Designing a nanobody against ribosome-binding factor A

The target is bacterial ribosome-binding factor A: MDNKNRPFKRKDRVSELIWHELGTLILREVEFENAIVTITKVELSDKLDFVKIFVSILPESQEEEALRVLNTRRPYLQSMLLRKINIRPMPTLDFRIDRGTLNAAGVERALLEK

The starting nanobody, numbered sequentially along its chain: EVQLVESGGGLVQPGGSLRLSCVGSGRILSGYENGWYRQAPGQEPEFLARIRYNGKIGYADSVKGRFTISRDLAKSTVYLQMDYLKPEDTAVYYCNAQESALQPVAWGQGTQVTVSS

Co-folded model of the target and the binder:
Amino acid sequence: MDNKNRPFKRKDRVSELIWHELGTLILREVEFENAIVTITKVELSDKLDFVKIFVSILPESQEEEALRVLNTRRPYLQSMLLRKINIRPMPTLDFRIDRGTLNAAGVERALLEK
Amino acid sequence: EVQLVESGGGLVQPGGSLRLSCVGSGRILSGYENGWYRQAPGQEPEFLARIRYNGKIGYADSVKGRFTISRDLAKSTVYLQMDYLKPEDTAVYYCNAQESALQPVAWGQGTQVTVSS
Repeated sequence: MDNKNRPFKRKDRVSELIWHELGTLILREVEFENAIVTITKVELSDKLDFVKIFVSILPESQEEEALRVLNTRRPYLQSMLLRKINIRPMPTLDFRIDRGTLNAAGVERALLEK
Repeated sequence: EVQLVESGGGLVQPGGSLRLSCVGSGRILSGYENGWYRQAPGQEPEFLARIRYNGKIGYADSVKGRFTISRDLAKSTVYLQMDYLKPEDTAVYYCNAQESALQPVAWGQGTQVTVSS
């Protein structure tokens, strides 16, 4: 019998799974000494081999340290995601600062200082 | 959707104590990370203390030993006990709540603490 699932866009499904599971994992498994970290966007590559995780960090002065902590924990986060999602191959996590929001806020602050 | 309201700020002399409260709507405690930050004029927000989802507590070095964070699950309330207050502790104090890194952090409106003679 034909019981094959209709193709979903695997990229969209994988992106959604990563987004949901990583949000909880970061909060629970990574300690940020002096910062709050929020995922703002997830961009999975077309070949499903790489996923950009954009983060916003408060305060701005903690961006470098928070990113360093995330990158140090990346192999662990990668392993935990594989266990939870069980997708092979598991896309490699690439943490990046969300520059769009920070740039806009920075310009507004400069204008208000007058 | 979590709403937070701080209270307990005020004017206090150096060496004094204050206890801040942060009352949340809904279920803000189980599975949440709760924290306290402060901000003085012209400065970035400064982390003070947090209670993680699993109950682990952390403090900034600048307040360790003087400030104590706690929470009461039944009352949906987070507390900050501040002892041995110094003029440098003068700021607006904010509480926050975060359930997941996907959600915007919920913040209260802030409560003013002034430490002055």

All structures and outcomes here are computed predictions, not measurements.

Problem. The first design puts tryptophan in place of the nanobody's CDR3 Val105, which rests against target Ile36. Is it predicted to bind better or worse?

Solution. Worse, and no reliable pose emerges. The large ring may not fit where valine does.

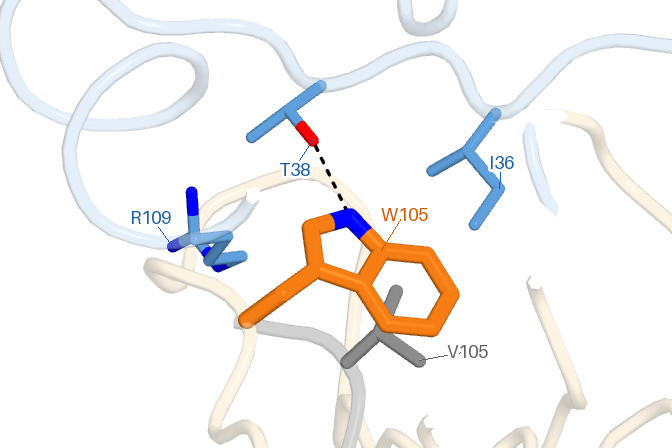
Tryptophan in place of Val105 near target Ile36 and Thr38, with the old side chain gray, the new orange and the target blue. Only one of the repeated predictions is pictured each time, with dashes for its possible hydrogen bonds; a bond that most other predictions lack is treated as absent in the text.

Problem. CDR2 Arg52 hydrogen-bonds to the target backbone at Leu27, Arg28 and Val30, and touches Glu31. True or false: valine in its place weakens predicted binding.

Solution. True. Valine makes no lasting contact, probably because it is short and its side chain cannot hydrogen-bond.

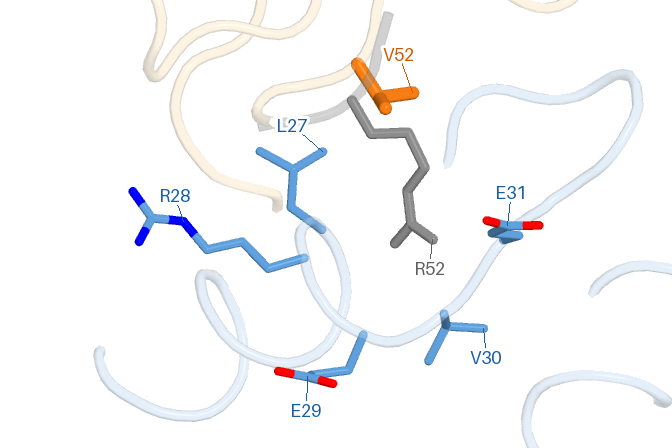
Valine in place of Arg52, with target Leu27 through Glu31.

Problem. Would the longer leucine in place of that same Arg52 hurt the modelled grip?

Solution. Yes, and the pose becomes uncertain. Hydrocarbon seems a poor partner for this polar stretch of backbone.

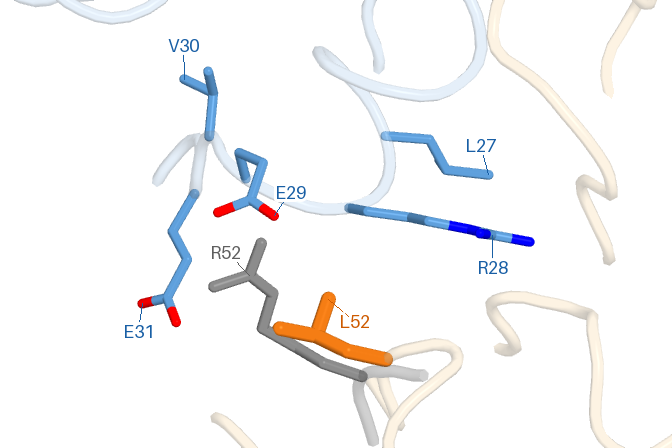
Leucine in place of Arg52, with target Leu27 through Glu31.

Problem. CDR2 Tyr53 lies against target Arg28. What does arginine in its place do to predicted affinity?

Solution. It lowers it sharply, leaving no dependable pose. Repulsion between the arginines may contribute.

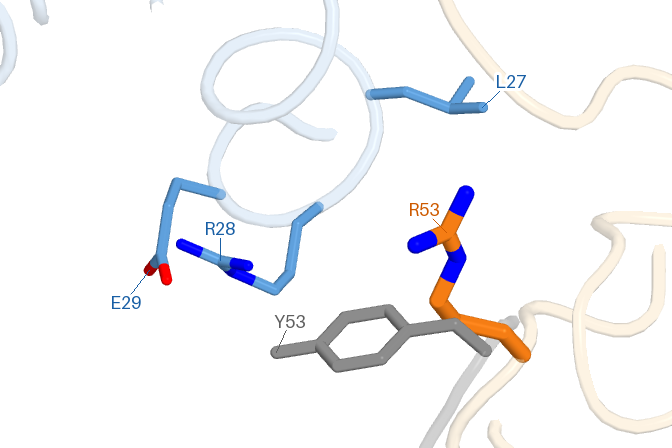
Arginine in place of Tyr53, with target Leu27, Arg28 and Glu29.

Problem. CDR3 Ala101 forms backbone-to-backbone hydrogen bonds with target Gly23 and Ile39, and touches both, along with Ile26. Should we expect leucine in its place to change binding?

Solution. Predicted binding stays about the same. Leucine keeps those bonds and also reaches target Leu27, Val37 and Thr38, so more contact need not mean a better design. We keep alanine.

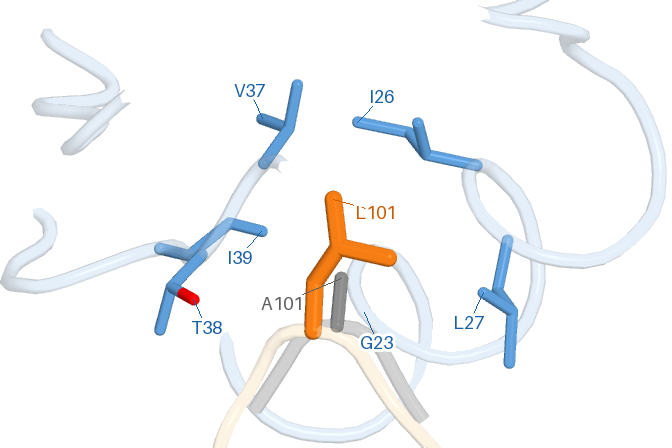
Leucine in place of Ala101, with target Gly23, Ile26, Leu27 and Val37 through Ile39.

Problem. Suppose we order tyrosine in place of the backbone-binding Arg52. Is it predicted to bind better or worse than the current lead?

Solution. Worse. The ring touches target Glu31 but loses arginine's hydrogen bonds. A new bond from the nanobody's Arg50 to the target backbone at Ala35 apparently cannot compensate.

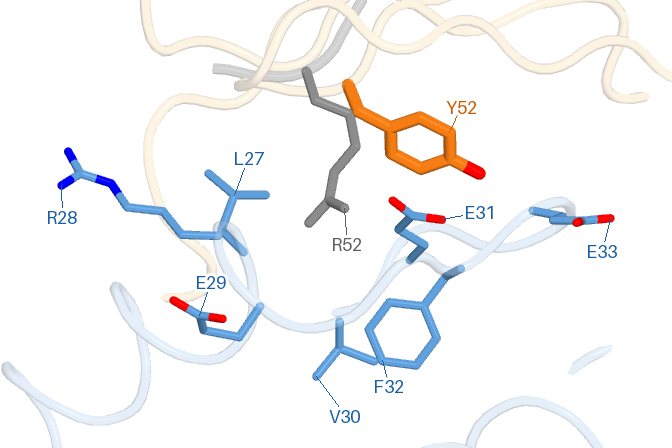
Tyrosine in place of Arg52, with target Leu27 through Glu33.

Problem. True or false: aspartate in place of Tyr53, beside target Arg28, makes a weaker predicted binder.

Solution. True, much weaker, with no trustworthy pose. An opposite charge looks attractive on paper, but it does not appear to substitute for the ring.

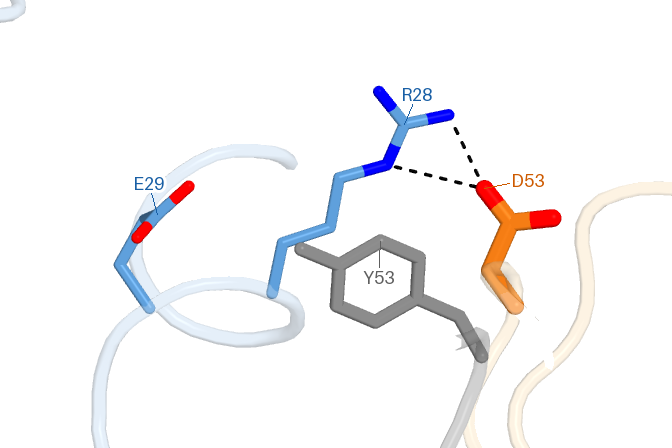
Aspartate in place of Tyr53, with target Arg28 and Glu29.

Problem. Would asparagine, another hydrogen-bond donor, in place of Arg52 loosen the computed hold on the target?

Solution. Yes, and the pose is again unsettled. Polarity alone seems insufficient without arginine's reach or charge.

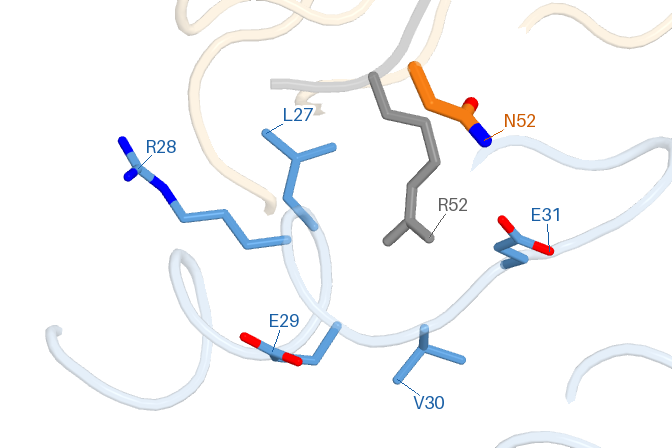
Asparagine in place of Arg52, with target Leu27 through Glu31.

Problem. CDR3 Gln103 only grazes target Thr38. What does tyrosine in its place do to predicted affinity?

Solution. It raises it greatly, and this design becomes the current lead. Tyrosine also just brushes Thr38. Elsewhere, the nanobody's Pro45 meets target Leu58, while its Gln98 loses a bond to the target's Val37 backbone and Ala101 stops packing against Ile39. These contacts do not explain the gain.

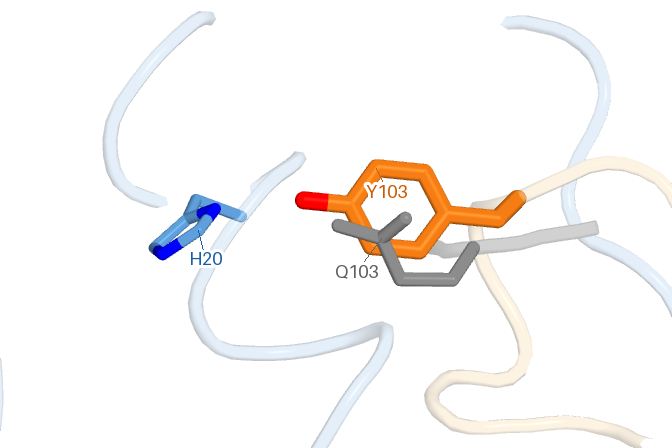
Tyrosine in place of Gln103, with target His20.

Problem. With Tyr103 installed, we return to aspartate in place of Tyr53, the neighbor of target Arg28. Should we expect binding to stay intact or change?

Solution. The prediction changes, much for the worse. This time aspartate forms a salt bridge with Arg28, which perhaps cannot repay the cost of stripping water from the charges.

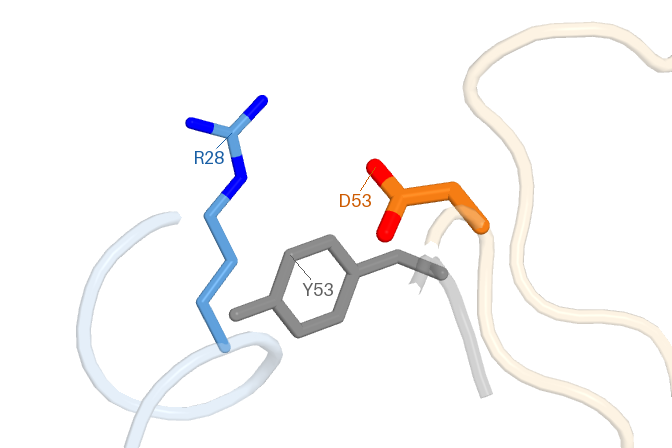
Aspartate in place of Tyr53, with target Arg28.

Problem. In the current lead, CDR3 Leu102 touches target Trp19 and Gly23. Is a design with alanine in its place predicted to bind better or worse?

Solution. Better, and it becomes the current lead, carrying Tyr103 forward. Alanine still touches Trp19, and its backbone now hydrogen-bonds to that residue. The nanobody's Ser100 and Gln98 gain bonds to the target backbone at Thr24 and Val37, though some framework contacts are lost. A smaller side chain may let the loop settle against the helix.

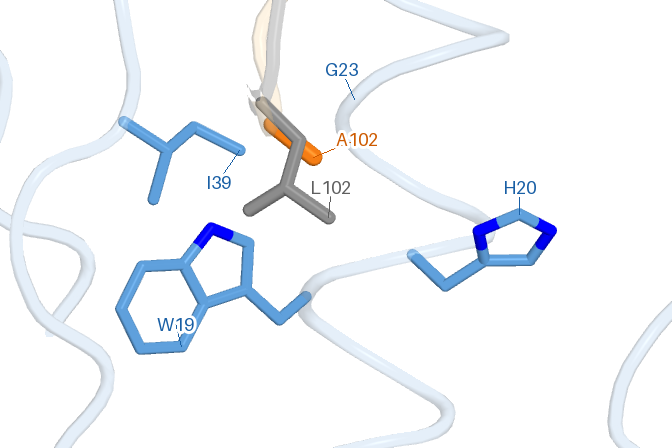
Alanine in place of Leu102, with target Trp19, His20, Gly23 and Ile39.

Problem. Arg52 now bonds to the target backbone at Leu27 and Arg28. True or false: lysine in its place weakens predicted binding.

Solution. False; it barely shifts. Lysine keeps the bond to Leu27, suggesting that a long, positive donor is what matters. Arginine stays.

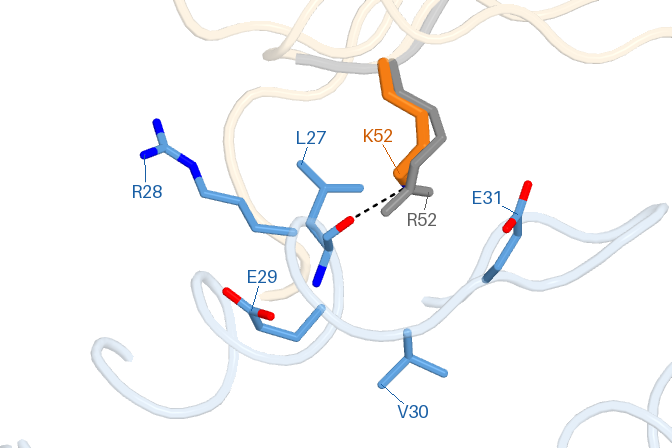
Lysine in place of Arg52, with target Leu27 through Glu31.

Problem. The nanobody's CDR1 Glu33 leans on target Leu27. Would aspartate in its place hurt the modelled grip?

Solution. No, it should hold steady. The shorter acid still reaches Leu27, so exact length seems unimportant. The current lead is unchanged.

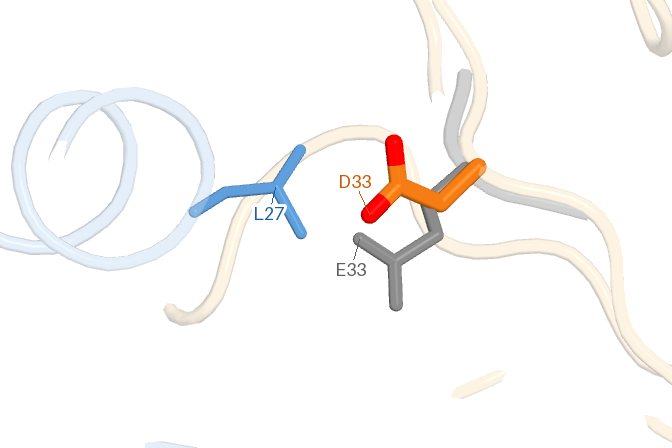
Aspartate in place of the nanobody's Glu33, with target Leu27.

Problem. In the current lead, Tyr103 hydrogen-bonds to target His20. What does phenylalanine in its place do to predicted affinity?

Solution. It leaves it essentially unchanged. Phenylalanine lies against His20 without the bond, so the ring probably matters more than the hydroxyl. We retain tyrosine.

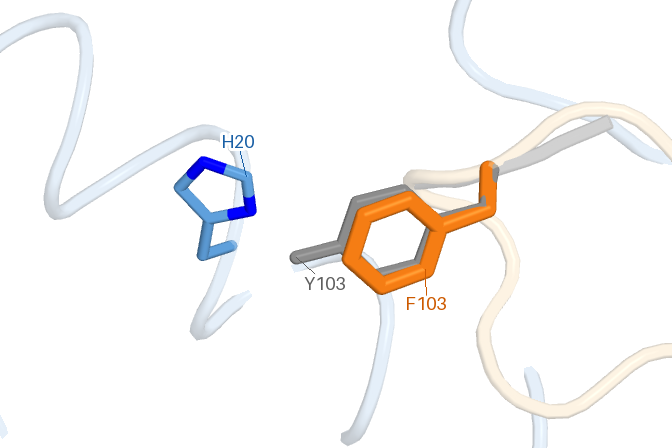
Phenylalanine in place of Tyr103, with target His20.

Problem. Ala102 touches target Trp19 and bonds to it through the backbone. Should we expect aspartate in its place to preserve binding or change it?

Solution. Predicted binding falls steeply, and no convincing pose remains. A charge may be costly in a spot where nonpolar alanine and leucine both dock.

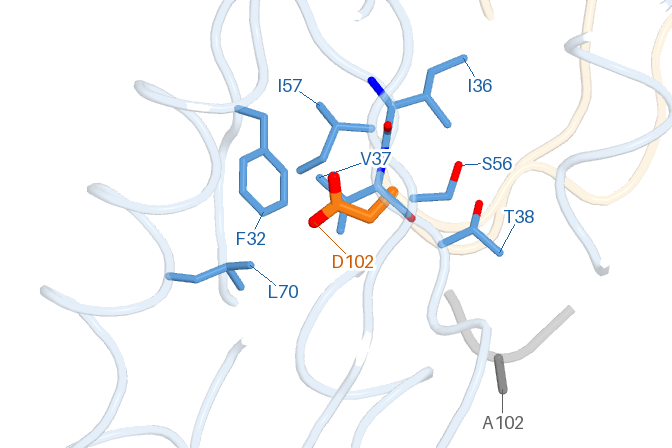
Aspartate in place of Ala102, overlaid on the earlier design's pose, with target residues including Phe32, Ile36, Val37 and Thr38.

Problem. Consider ordering tryptophan in place of Tyr53, which still rests on target Arg28. Is it predicted to bind better or worse?

Solution. Neither. Tryptophan keeps the contact and adds a hydrogen bond to the Arg28 backbone, without a clear benefit. Tyrosine stays.

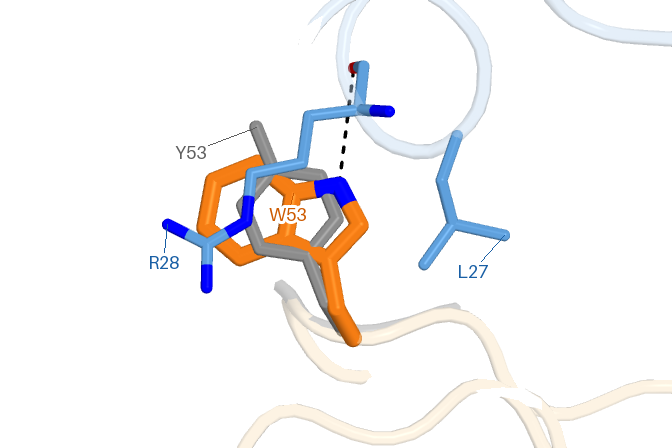
Tryptophan in place of Tyr53, with target Leu27 and Arg28.

Problem. True or false: glutamine in place of Tyr53, removing the ring beside target Arg28, weakens predicted binding.

Solution. False; it hardly moves, and we keep the current lead. Glutamine rests on target Leu27 instead. A ring is apparently optional here, and charge is the likelier trouble with arginine and aspartate.

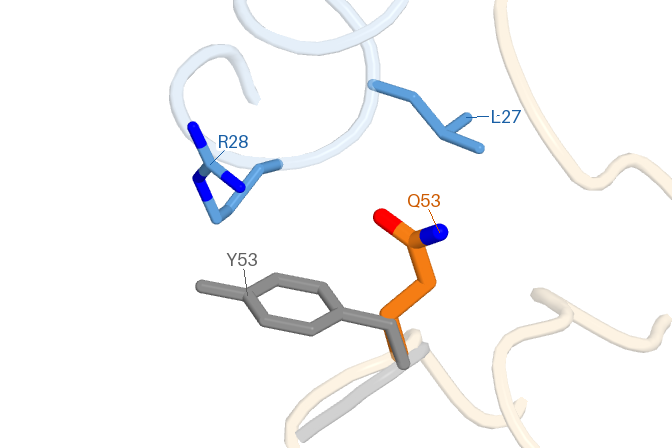
Glutamine in place of Tyr53, with target Leu27 and Arg28.

The best design overall carries two mutations, tyrosine in place of Gln103 and alanine in place of Leu102. It has a confidently modelled interface and is predicted to bind far better than the start: EVQLVESGGGLVQPGGSLRLSCVGSGRILSGYENGWYRQAPGQEPEFLARIRYNGKIGYADSVKGRFTISRDLAKSTVYLQMDYLKPEDTAVYYCNAQESAAYPVAWGQGTQVTVSS

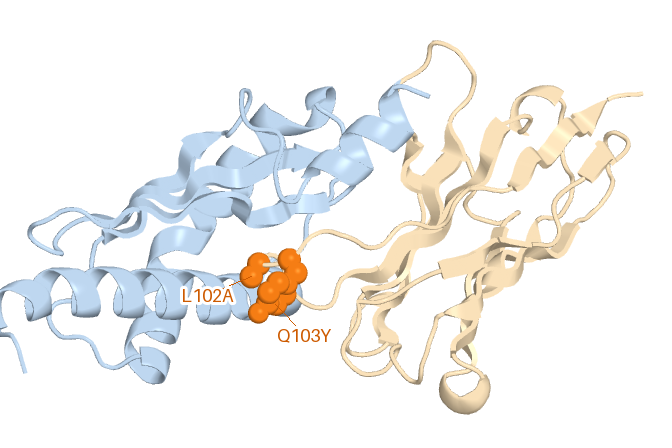
The final complex, with the target pale blue, the nanobody pale orange and the mutated side chains as orange spheres.

What does this target want from a binder? The predictions favor a CDR3 that hugs the helix around Trp19 and Gly23. Position 101 bonds through its backbone and accepts alanine or leucine, position 102 does best small and nonpolar, and position 103 prefers an aromatic ring near target His20. In CDR2, they favor arginine or lysine at 52 to reach the backbone around target Leu27, and an uncharged residue at 53.

The modelled interface also relies on residues never varied here. The nanobody's Arg50 and Lys56 form salt bridges with target Glu31, and its framework Tyr37 and Trp107 cover target Ile36. The predictions argue against short or uncharged replacements at 52, either charge at 53, aspartate at 102 and tryptophan at 105.